Fitting an antibody to a lysine-rich face of a RelE/ParE toxin

A protein surface that mixes positive charge with exposed hydrocarbon poses two chemical problems at once. Its charged groups give up water when covered and need polar partners in return, while its nonpolar groups need neighbors of matching shape. The target here, a type II toxin-antitoxin system RelE/ParE family toxin from Flavobacterium, presented such a surface, with lysine-studded helices beside a beta strand. The binder was an antibody Fv, whose heavy and light chains are called HC and LC. Residues are numbered sequentially along each chain rather than by an antibody convention.

Target sequence: MEIVIIWSEFANSQLKVIFKYYKIEASLQTAKKITSEISKEVTKLKFHTDLGQKEELLTSKPEKYRYLVKGNYKIIYTFDENNNTIRIVDIFDCRQNPEKLTQSK

Starting design: VH: EVQLVESGPALVKPTQTLTLTCSFSGFSLSTTGIGVSWIRQPPGKALEWLALIIYYEGLTYITYSSSLKTRLTISKDTSKSQVVLTMTNMDPVDTATYYCARTYYDETLHVSFIDLWGRGTLVTVSS VL: QPVLTQPPSASGTPGQRVTISCSGSSSDFEDYDVSWYQQVPGTAPKLLIYGNNKRASGVPDRFSGSKSATSASLAISGLQSEDEADYYCAASFPRPSSPTVFGGGTKLTVL

Here is the predicted structure of the unmutated complex.
């Protein structure tokens, strides 16, 4: 069964924040490249939905959160087995206070 | 050679579920960067984007209009060259011409656009 | 995501140059790429411009696009009677699964 990817509105907004950061600090082309690389990291899940590490800061939540790492960013996701759907729920900057991850969920 | 054709009911009653099928030829949803969007246009009004299903780097991505996402479901059957849109709880304000259209993401340029449109199908929602 | 505002109408005479504007409502409009579509009444839309300024295959070079931080423009030089149509700008974020936002459309009349 083919895996489907859906990005949450929050994850989309985080990606736009990252885009704006690199556009200002480097260039439009760099911003496009970096956000493309983050999006491509998600494609690694096509063979192994459990490839990401368990997100220990979110284990108290009913959802099973996992993450992939690209550069300074955690790509936080869940997998809905019943619908064969991966939901991208956050793109978290690891340089921030870890408590911000649990507050935004 | 490349074509998209919308099919479905011309008349739907309020509260019913609309199901539209996009049958396409001349391309595949197994090609990276290729997807199908649904767009609607109420008579005499502007275009409104509804949903996208796109194949990229070995995975299928789905995106819905934020305002309509609770009413929309999009799916594909790659072997039949079809995309299906379902819209629940139809209302007279949903009367529109519904288009399916090929959406392309150019990885080199990092741009997305709609490069080919179907001819559209008018759906009227009336009691 | 931005709200795209277009003038509801525009007009010109054959041979003239006309421009149609598309203003973005949000500070992040600069980060979006704009495409332009032509819709002859009673027909489906047709792609004219993508990536702000790139012409689609088969589109005459008298159609051109440009973009700034807050707006985009479609220019039509050497205006012809068959250019009478509705014109829509659209914006997408530069990623594979971006939603598309359409402007309200501009009806171009050739006098």
């Amino acid at each position: 069964m083919e895996i489907v990817i859906i990005w949450s509105e929050f994850a989309n907004s985080q990606l736009k924040v990252i885009f704006k950061y690199y556009k200002i600090e480097a260039s439009l082309q760099t911003a496009k490249k970096i956000t493309s690389e983050i999006s491509k990291e998600v494609t690694k899940l096509k063979f192994h939905t459990d490839l990401g590490q368990k997100e220990e800061l979110l284990t108290s939540k009913p959802e099973k959160y996992r993450y992939l790492v690209k550069g300074n960013y955690k790509i936080i996701y869940t997998f809905d087995e019943n619908n064969n759907t991966i939901r991208i729920v956050d793109i978290f900057d690891c340089r921030q206070n870890p408590e911000k991850l649990t507050q935004s969920k | 050679e490349v074509q998209l054709v919308e099919s479905g009911p011309a008349l739907v009653k309020p509260t019913q579920t609309l199901t539209l099928t996009c049958s396409f030829s001349g391309f595949s949803l197994s090609t990276t960067g290729i997807g199908v969007s649904w767009i609607r246009q109420p008579p005499g009004k502007a275009l409104e984007w509804l949903a996208l299903i796109i194949y990229y780097e070995g995975l299928t991505y789905i995106t819905y209009s934020s305002s309509l996402k609770t009413r929309l479901t999009i799916s594909k059957d790659t072997s039949k060259s079809q995309v299906v849109l379902t819209m629940t709880n139809m209302d007279p304000v949903d009367t529109a011409t519904y288009y399916c259209a090929r959406t392309y993401y150019d990885e080199t340029l990092h741009v997305s656009f709609i490069d080919l449109w179907g001819r559209g199908t008018l759906v009227t929602v009336s009691s | 995501q931005p709200v795209l505002t277009q003038p509801p109408s525009a007009s010109g005479t054959p041979g003239q140059r006309v421009t149609i504007s598309c203003s973005g409502s949000s500070s992040d409009f600069e980060d979006y790429d704009v495409s332009w579509y032509q819709q002859v009444p009673g027909t489906a839309p047709k792609l004219l411009i993508y990536g702000n300024n790139k012409r689609a295959s088969g589109v005459p070079d008298r159609f051109s696009g440009s973009k700034s931080a807050t707006s985009a423009s479609l220019a039509i030089s050497g205006l012809q009677s068959e250019d009478e149509a509705d014109y829509y700008c659209a914006a997408s974020f530069p990623r594979p699964s971006s939603p598309t936002v359409f402007g309200g459309g501009t009806k171009l009349t050739v006098l």

All structures and outcomes described here came from computer prediction, and none was confirmed by experiment.

In the starting model, HC Thr60 and Ile62 made backbone hydrogen bonds with target Ile5 on the strand, while HC CDR3 and LC CDR1 and CDR3 lay against the helices. Each new design was built from the best one so far, the current lead, and compared with it.

The first design was HC His110Met/LC Arg95Phe. The histidine had rested against target Lys32, and the arginine had lain on target Trp7 while hydrogen bonding to Asn12. The model predicted essentially no change, and the starting design remained the current lead. HC Met110 still touched Lys32, LC Phe95 moved to target Leu15 and Thr35, and the salt bridge from LC Asp33 to Lys32 disappeared. New nonpolar contact may have roughly paid for the lost polar bonds.

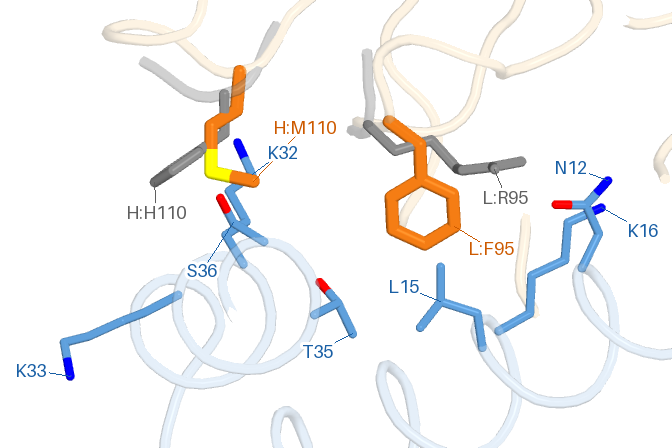
HC His110Met/LC Arg95Phe near target Asn12, Leu15, Lys32 and Thr35, with old side chains in gray, new ones in orange and target residues in blue. Here and below, any dashes link polar atoms that lie close in one sampled model; the description keeps to bonds found in a majority of the models.

LC Glu30Leu replaced a CDR1 glutamate that formed a salt bridge with target Lys23. This design ranked about the same and was not kept. The leucine only grazed target Lys23 and Leu28, while HC Tyr56 picked up a contact with target Thr43. The bridge may have been worth little because LC Asp31 also paired with Lys23.

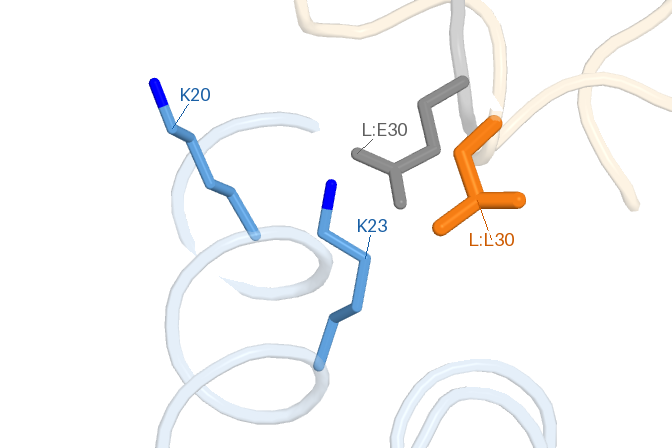
LC Glu30Leu beside target Lys20 and Lys23.

HC Glu107Trp put a large aromatic ring in place of the CDR3 glutamate that paired with target Lys40. The result was a predicted loss. The tryptophan found no lasting contact with the target, so the swap apparently gave up a charge pair and gained nothing in return.

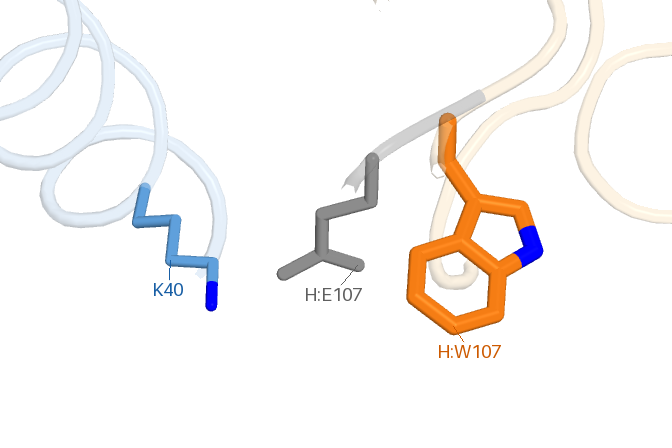
HC Glu107Trp with target Lys40.

HC Glu57Gln/LC Phe93Tyr made two chemically conservative swaps. The glutamate had only brushed target Lys40, Thr43 and Lys46, whereas the phenylalanine had packed against target Lys16 and Phe19. Together they were predicted to destabilize the complex greatly. HC Gln57 lay against Lys40 and made a backbone hydrogen bond with Lys46, LC Tyr93 kept both of the ring's neighbors, and LC Asp33 lost its bridge to target Lys32. These contacts hardly explain so large a loss. Removing a negative charge near lysines or crowding in a hydroxyl could each have mattered.

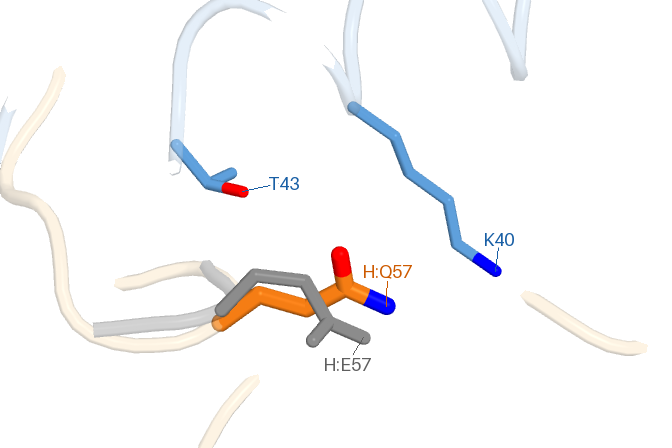
HC Glu57Gln near target Lys40 and Thr43.

HC Glu107Lys/LC Phe93Leu reversed the charge facing target Lys40 and removed the aromatic ring from target Lys16 and Phe19. By the model, this design was far less likely to bind. No reliable arrangement of the complex emerged, so there were no new contacts to read. Charge repulsion and poorer packing were both plausible, and the pair alone could not distinguish them.

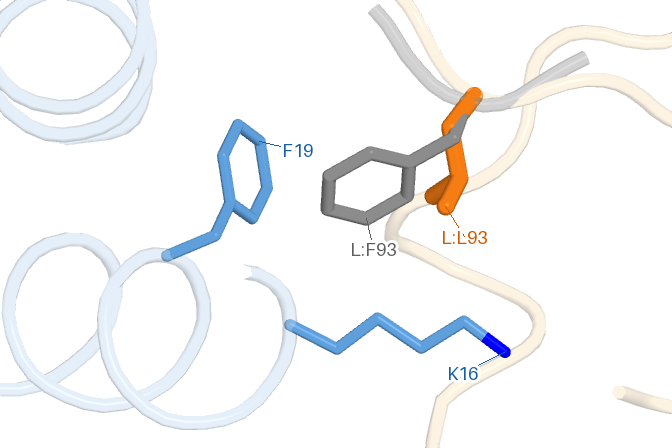
LC Phe93Leu with target Lys16 and Phe19.

LC Phe93Leu was then made alone, again changing the residue that lay on target Lys16 and Phe19. It ranked far worse than the current lead, which was still the starting design. The model again could not place the antibody with confidence, so this swap was sufficient for a large predicted loss. Leucine is hydrophobic too, but it probably could not reproduce the broad, flat face that phenylalanine offered to the target's ring and lysine chain.

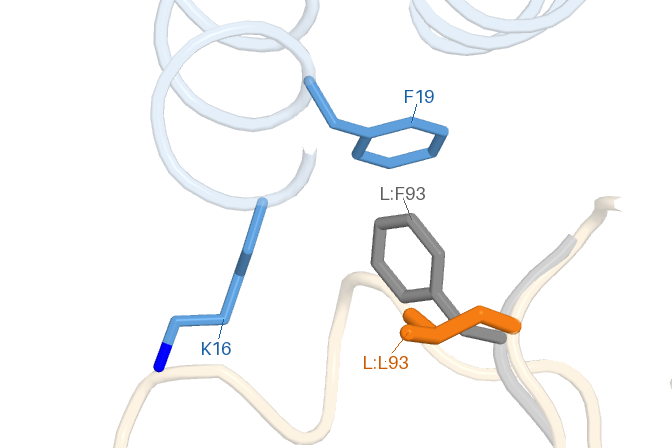
The single swap LC Phe93Leu beside target Lys16 and Phe19.

HC His110Leu/LC Arg95Asn changed the histidine on target Lys32 and the arginine on target Trp7 and Asn12. The pair gave a predicted gain and became the current lead. HC Leu110 packed against both Lys32 and Ser36 of the target, while LC Asn95 made only glancing contact with Leu15 and Ser39. Elsewhere, HC Tyr55 reached target Glu2, HC Tyr56 reached Thr43, and HC Thr60 added a backbone hydrogen bond with Ile3. Leucine may have fitted the helix better, and removing an arginine may have eased the approach to a positive surface, but neither swap could be credited separately.

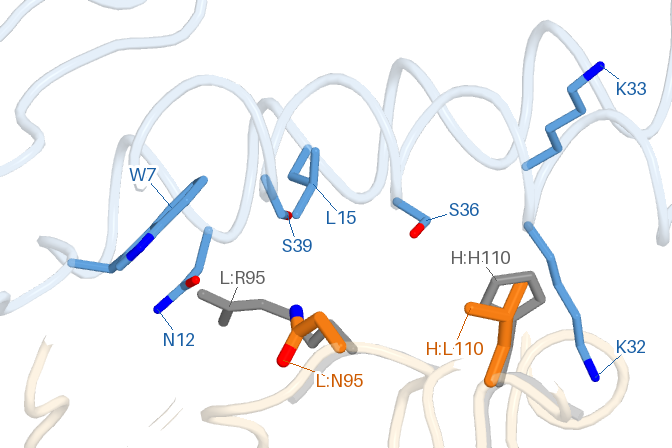
HC His110Leu/LC Arg95Asn among target Trp7, Asn12, Leu15, Lys32, Ser36 and Ser39.

HC Tyr61Leu/LC Phe93Leu exchanged two aromatic residues for leucine. In the current lead, the tyrosine lay against target Ile5 and Trp7, and the phenylalanine against Lys16 and Phe19. A large predicted loss followed, and the model found no dependable way to seat the antibody. Since LC Phe93Leu had already done this by itself, the design said little about HC position 61.

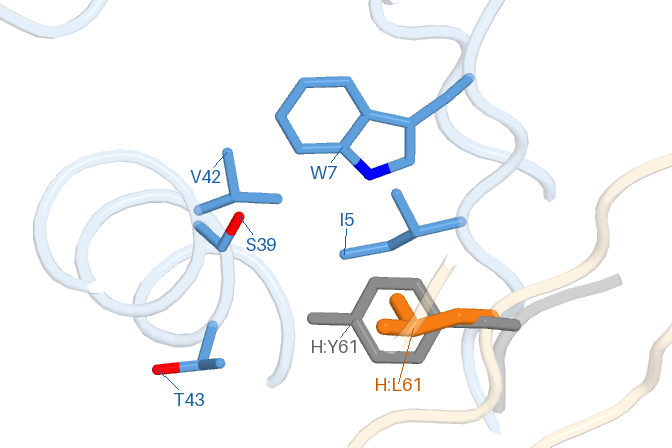
HC Tyr61Leu near target Ile5, Trp7, Val42 and Thr43.

LC Asn95Met lengthened a side chain that had scarcely reached target Leu15 and Ser39, and made it nonpolar. This swap was predicted to stabilize the complex and was carried forward with HC Leu110. The methionine packed against target Trp7 and Leu15, although HC Tyr55 lost its contact with Glu2. A flexible, uncharged chain seemed to suit this hydrophobic patch: it touched both residues, whereas arginine had packed on only Trp7 and phenylalanine on only Leu15 of the two.

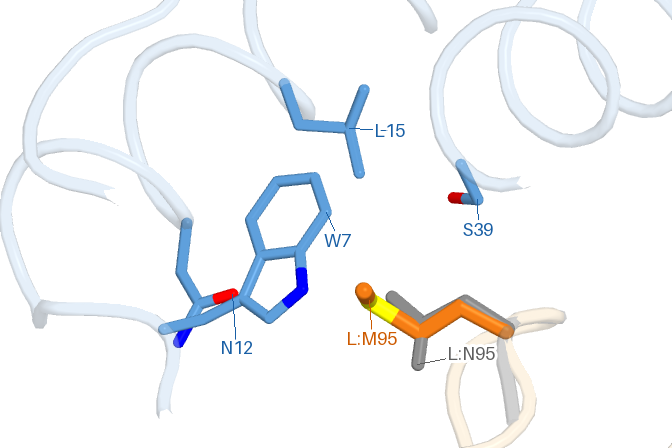
LC Asn95Met with target Trp7, Asn12, Leu15 and Ser39.

HC Tyr61Thr shortened the CDR2 residue that rested on target Ile5. By the model, the design was less likely to bind. Threonine still touched Ile5 and HC Thr60 gained a contact with target Val4, but HC Tyr56 slipped off Thr43. Although threonine is generally comfortable in strands, it probably covered less of the nonpolar surface than the ring had.

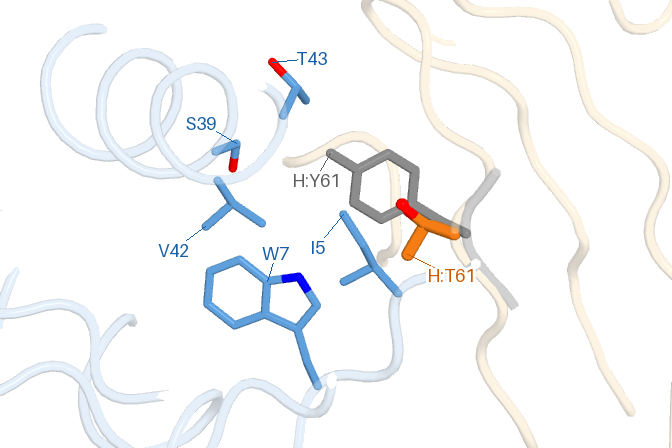
HC Tyr61Thr near target Ile5, Trp7, Val42 and Thr43.

HC Glu107Lys, now on its own, altered the partner of target Lys40. It ranked worse than the current lead. The new lysine made no consistent contact with the target, and HC Tyr56 lost its hold on Thr43. Tryptophan and lysine had now both brought predicted losses here, which suggested that the missing carboxylate was the common cause, with no need to invoke repulsion.

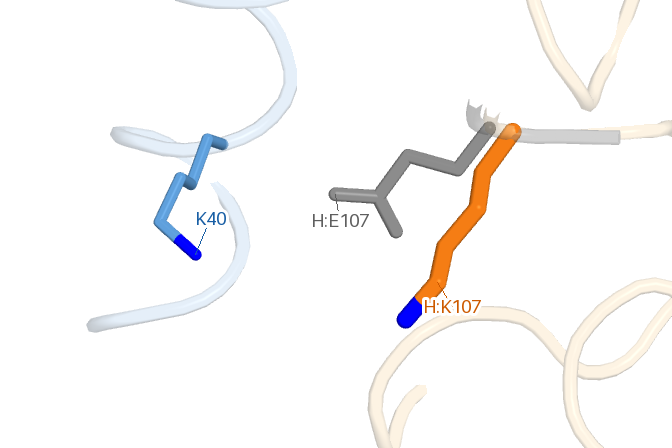
HC Glu107Lys facing target Lys40.

LC Lys54Tyr/LC Met95Asp changed a CDR2 lysine that had no regular contact with the target and the methionine lying on target Trp7 and Leu15. The model predicted a large loss. Neither new side chain settled against the target. Losing the methionine's packing and placing a charge by a hydrophobic patch was the likelier cause, though the tyrosine was never tested separately. A positive target evidently did not guarantee a partner for every added acid.

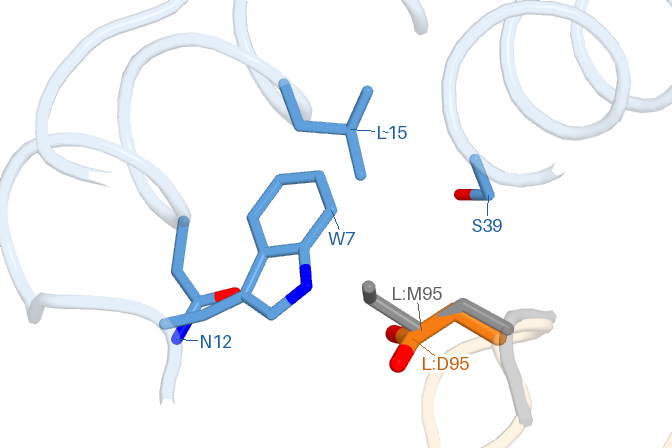
LC Met95Asp near target Trp7, Asn12, Leu15 and Ser39.

HC Leu59Lys/LC Ser27Pro replaced a leucine nestled against target Ile5, Thr43 and Lys46, and a serine that just skimmed target Lys20. This design ranked far worse. HC Lys59 packed against Ile5, Thr43 and Leu45 and hydrogen bonded to the backbone of the latter two, while HC Glu57 lost its backbone bond with Lys46. LC Pro27 remained at the margin of Lys20. The new hydrogen bonds may not have repaid the cost of putting a positive charge in a largely nonpolar spot near Lys46, although proline could also have distorted its loop.

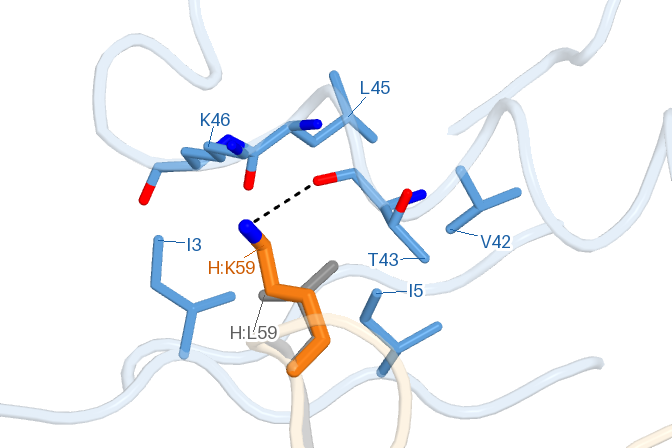
HC Leu59Lys among target Ile3, Ile5, Thr43, Leu45 and Lys46.

LC Tyr32Trp enlarged a CDR1 residue that hydrogen bonded to target Lys16. The swap was predicted to destabilize the complex. Tryptophan made only slight contact with Lys16, and HC Tyr56 again lost target Thr43. The tyrosine hydroxyl can accept a hydrogen bond from lysine, and the indole nitrogen cannot, which probably accounted for the difference.

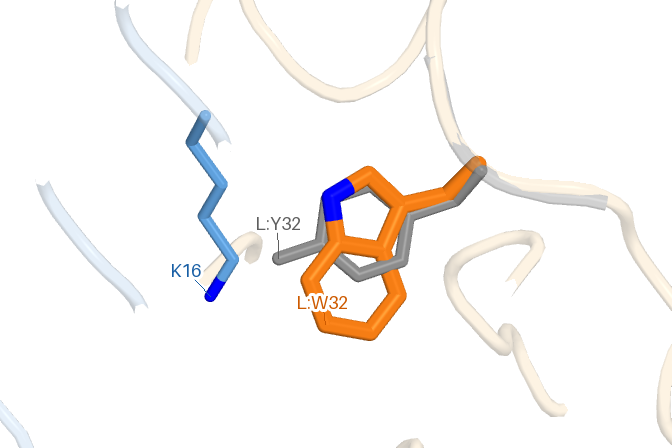
LC Tyr32Trp beside target Lys16.

LC Pro96Phe changed a CDR3 proline that had no persistent contact with the target. It brought a predicted gain and became the current lead. The phenylalanine itself touched target Ser39 and Lys40 only lightly, but HC Tyr105 now packed against Lys40 and HC Leu109 made a backbone hydrogen bond with Lys32. The effect may therefore have been indirect, with the added ring or the freer backbone helping HC CDR3 settle against the helix.

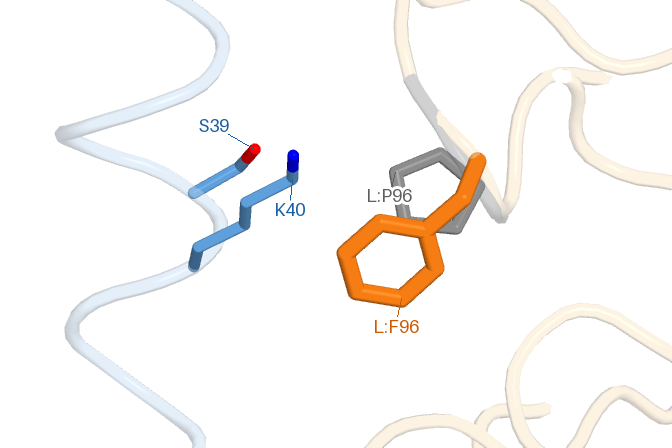
LC Pro96Phe near target Ser39 and Lys40.

That design was the best overall. It differed from the start by HC His110Leu/LC Arg95Met/LC Pro96Phe, ranked far better, and had a confidently predicted interface.

Final design: VH: EVQLVESGPALVKPTQTLTLTCSFSGFSLSTTGIGVSWIRQPPGKALEWLALIIYYEGLTYITYSSSLKTRLTISKDTSKSQVVLTMTNMDPVDTATYYCARTYYDETLLVSFIDLWGRGTLVTVSS VL: QPVLTQPPSASGTPGQRVTISCSGSSSDFEDYDVSWYQQVPGTAPKLLIYGNNKRASGVPDRFSGSKSATSASLAISGLQSEDEADYYCAASFPMFSSPTVFGGGTKLTVL

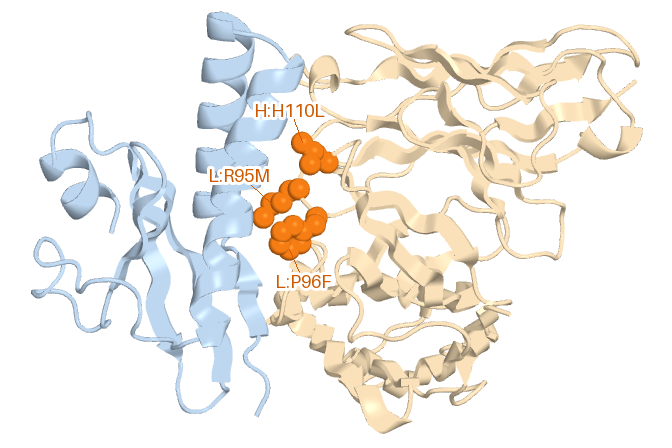
The whole final complex, with the target in pale blue, the binder in pale orange and side chains that differ from the start as orange spheres.

For this target, the predictions favored nonpolar packing supported by well-placed polar partners. They preferred phenylalanine at LC 93 against target Lys16 and Phe19, methionine at LC 95 on Trp7 and Leu15, and tyrosine at HC 61 over Ile5. Phenylalanine at LC 96 helped, perhaps indirectly. Leucines at HC 59, by the strand, and HC 110, on target Lys32 and Ser36, also belonged to the favored design, though they were tested only through paired swaps. Among polar contacts, the model favored an acid at HC 107 for target Lys40 and tyrosine at LC 32 for Lys16, whereas the acid at LC 30 was replaceable. The backbone pairing of HC 60 and 62 with target Ile5 was present from start to finish, though neither position was varied.

The predictions argued against shrinking the aromatic side chains at LC 93 and HC 61, giving up the partners of target Lys40 and Lys16, and, less certainly, placing charges at HC 59 or LC 95, where the target offered mostly hydrocarbon.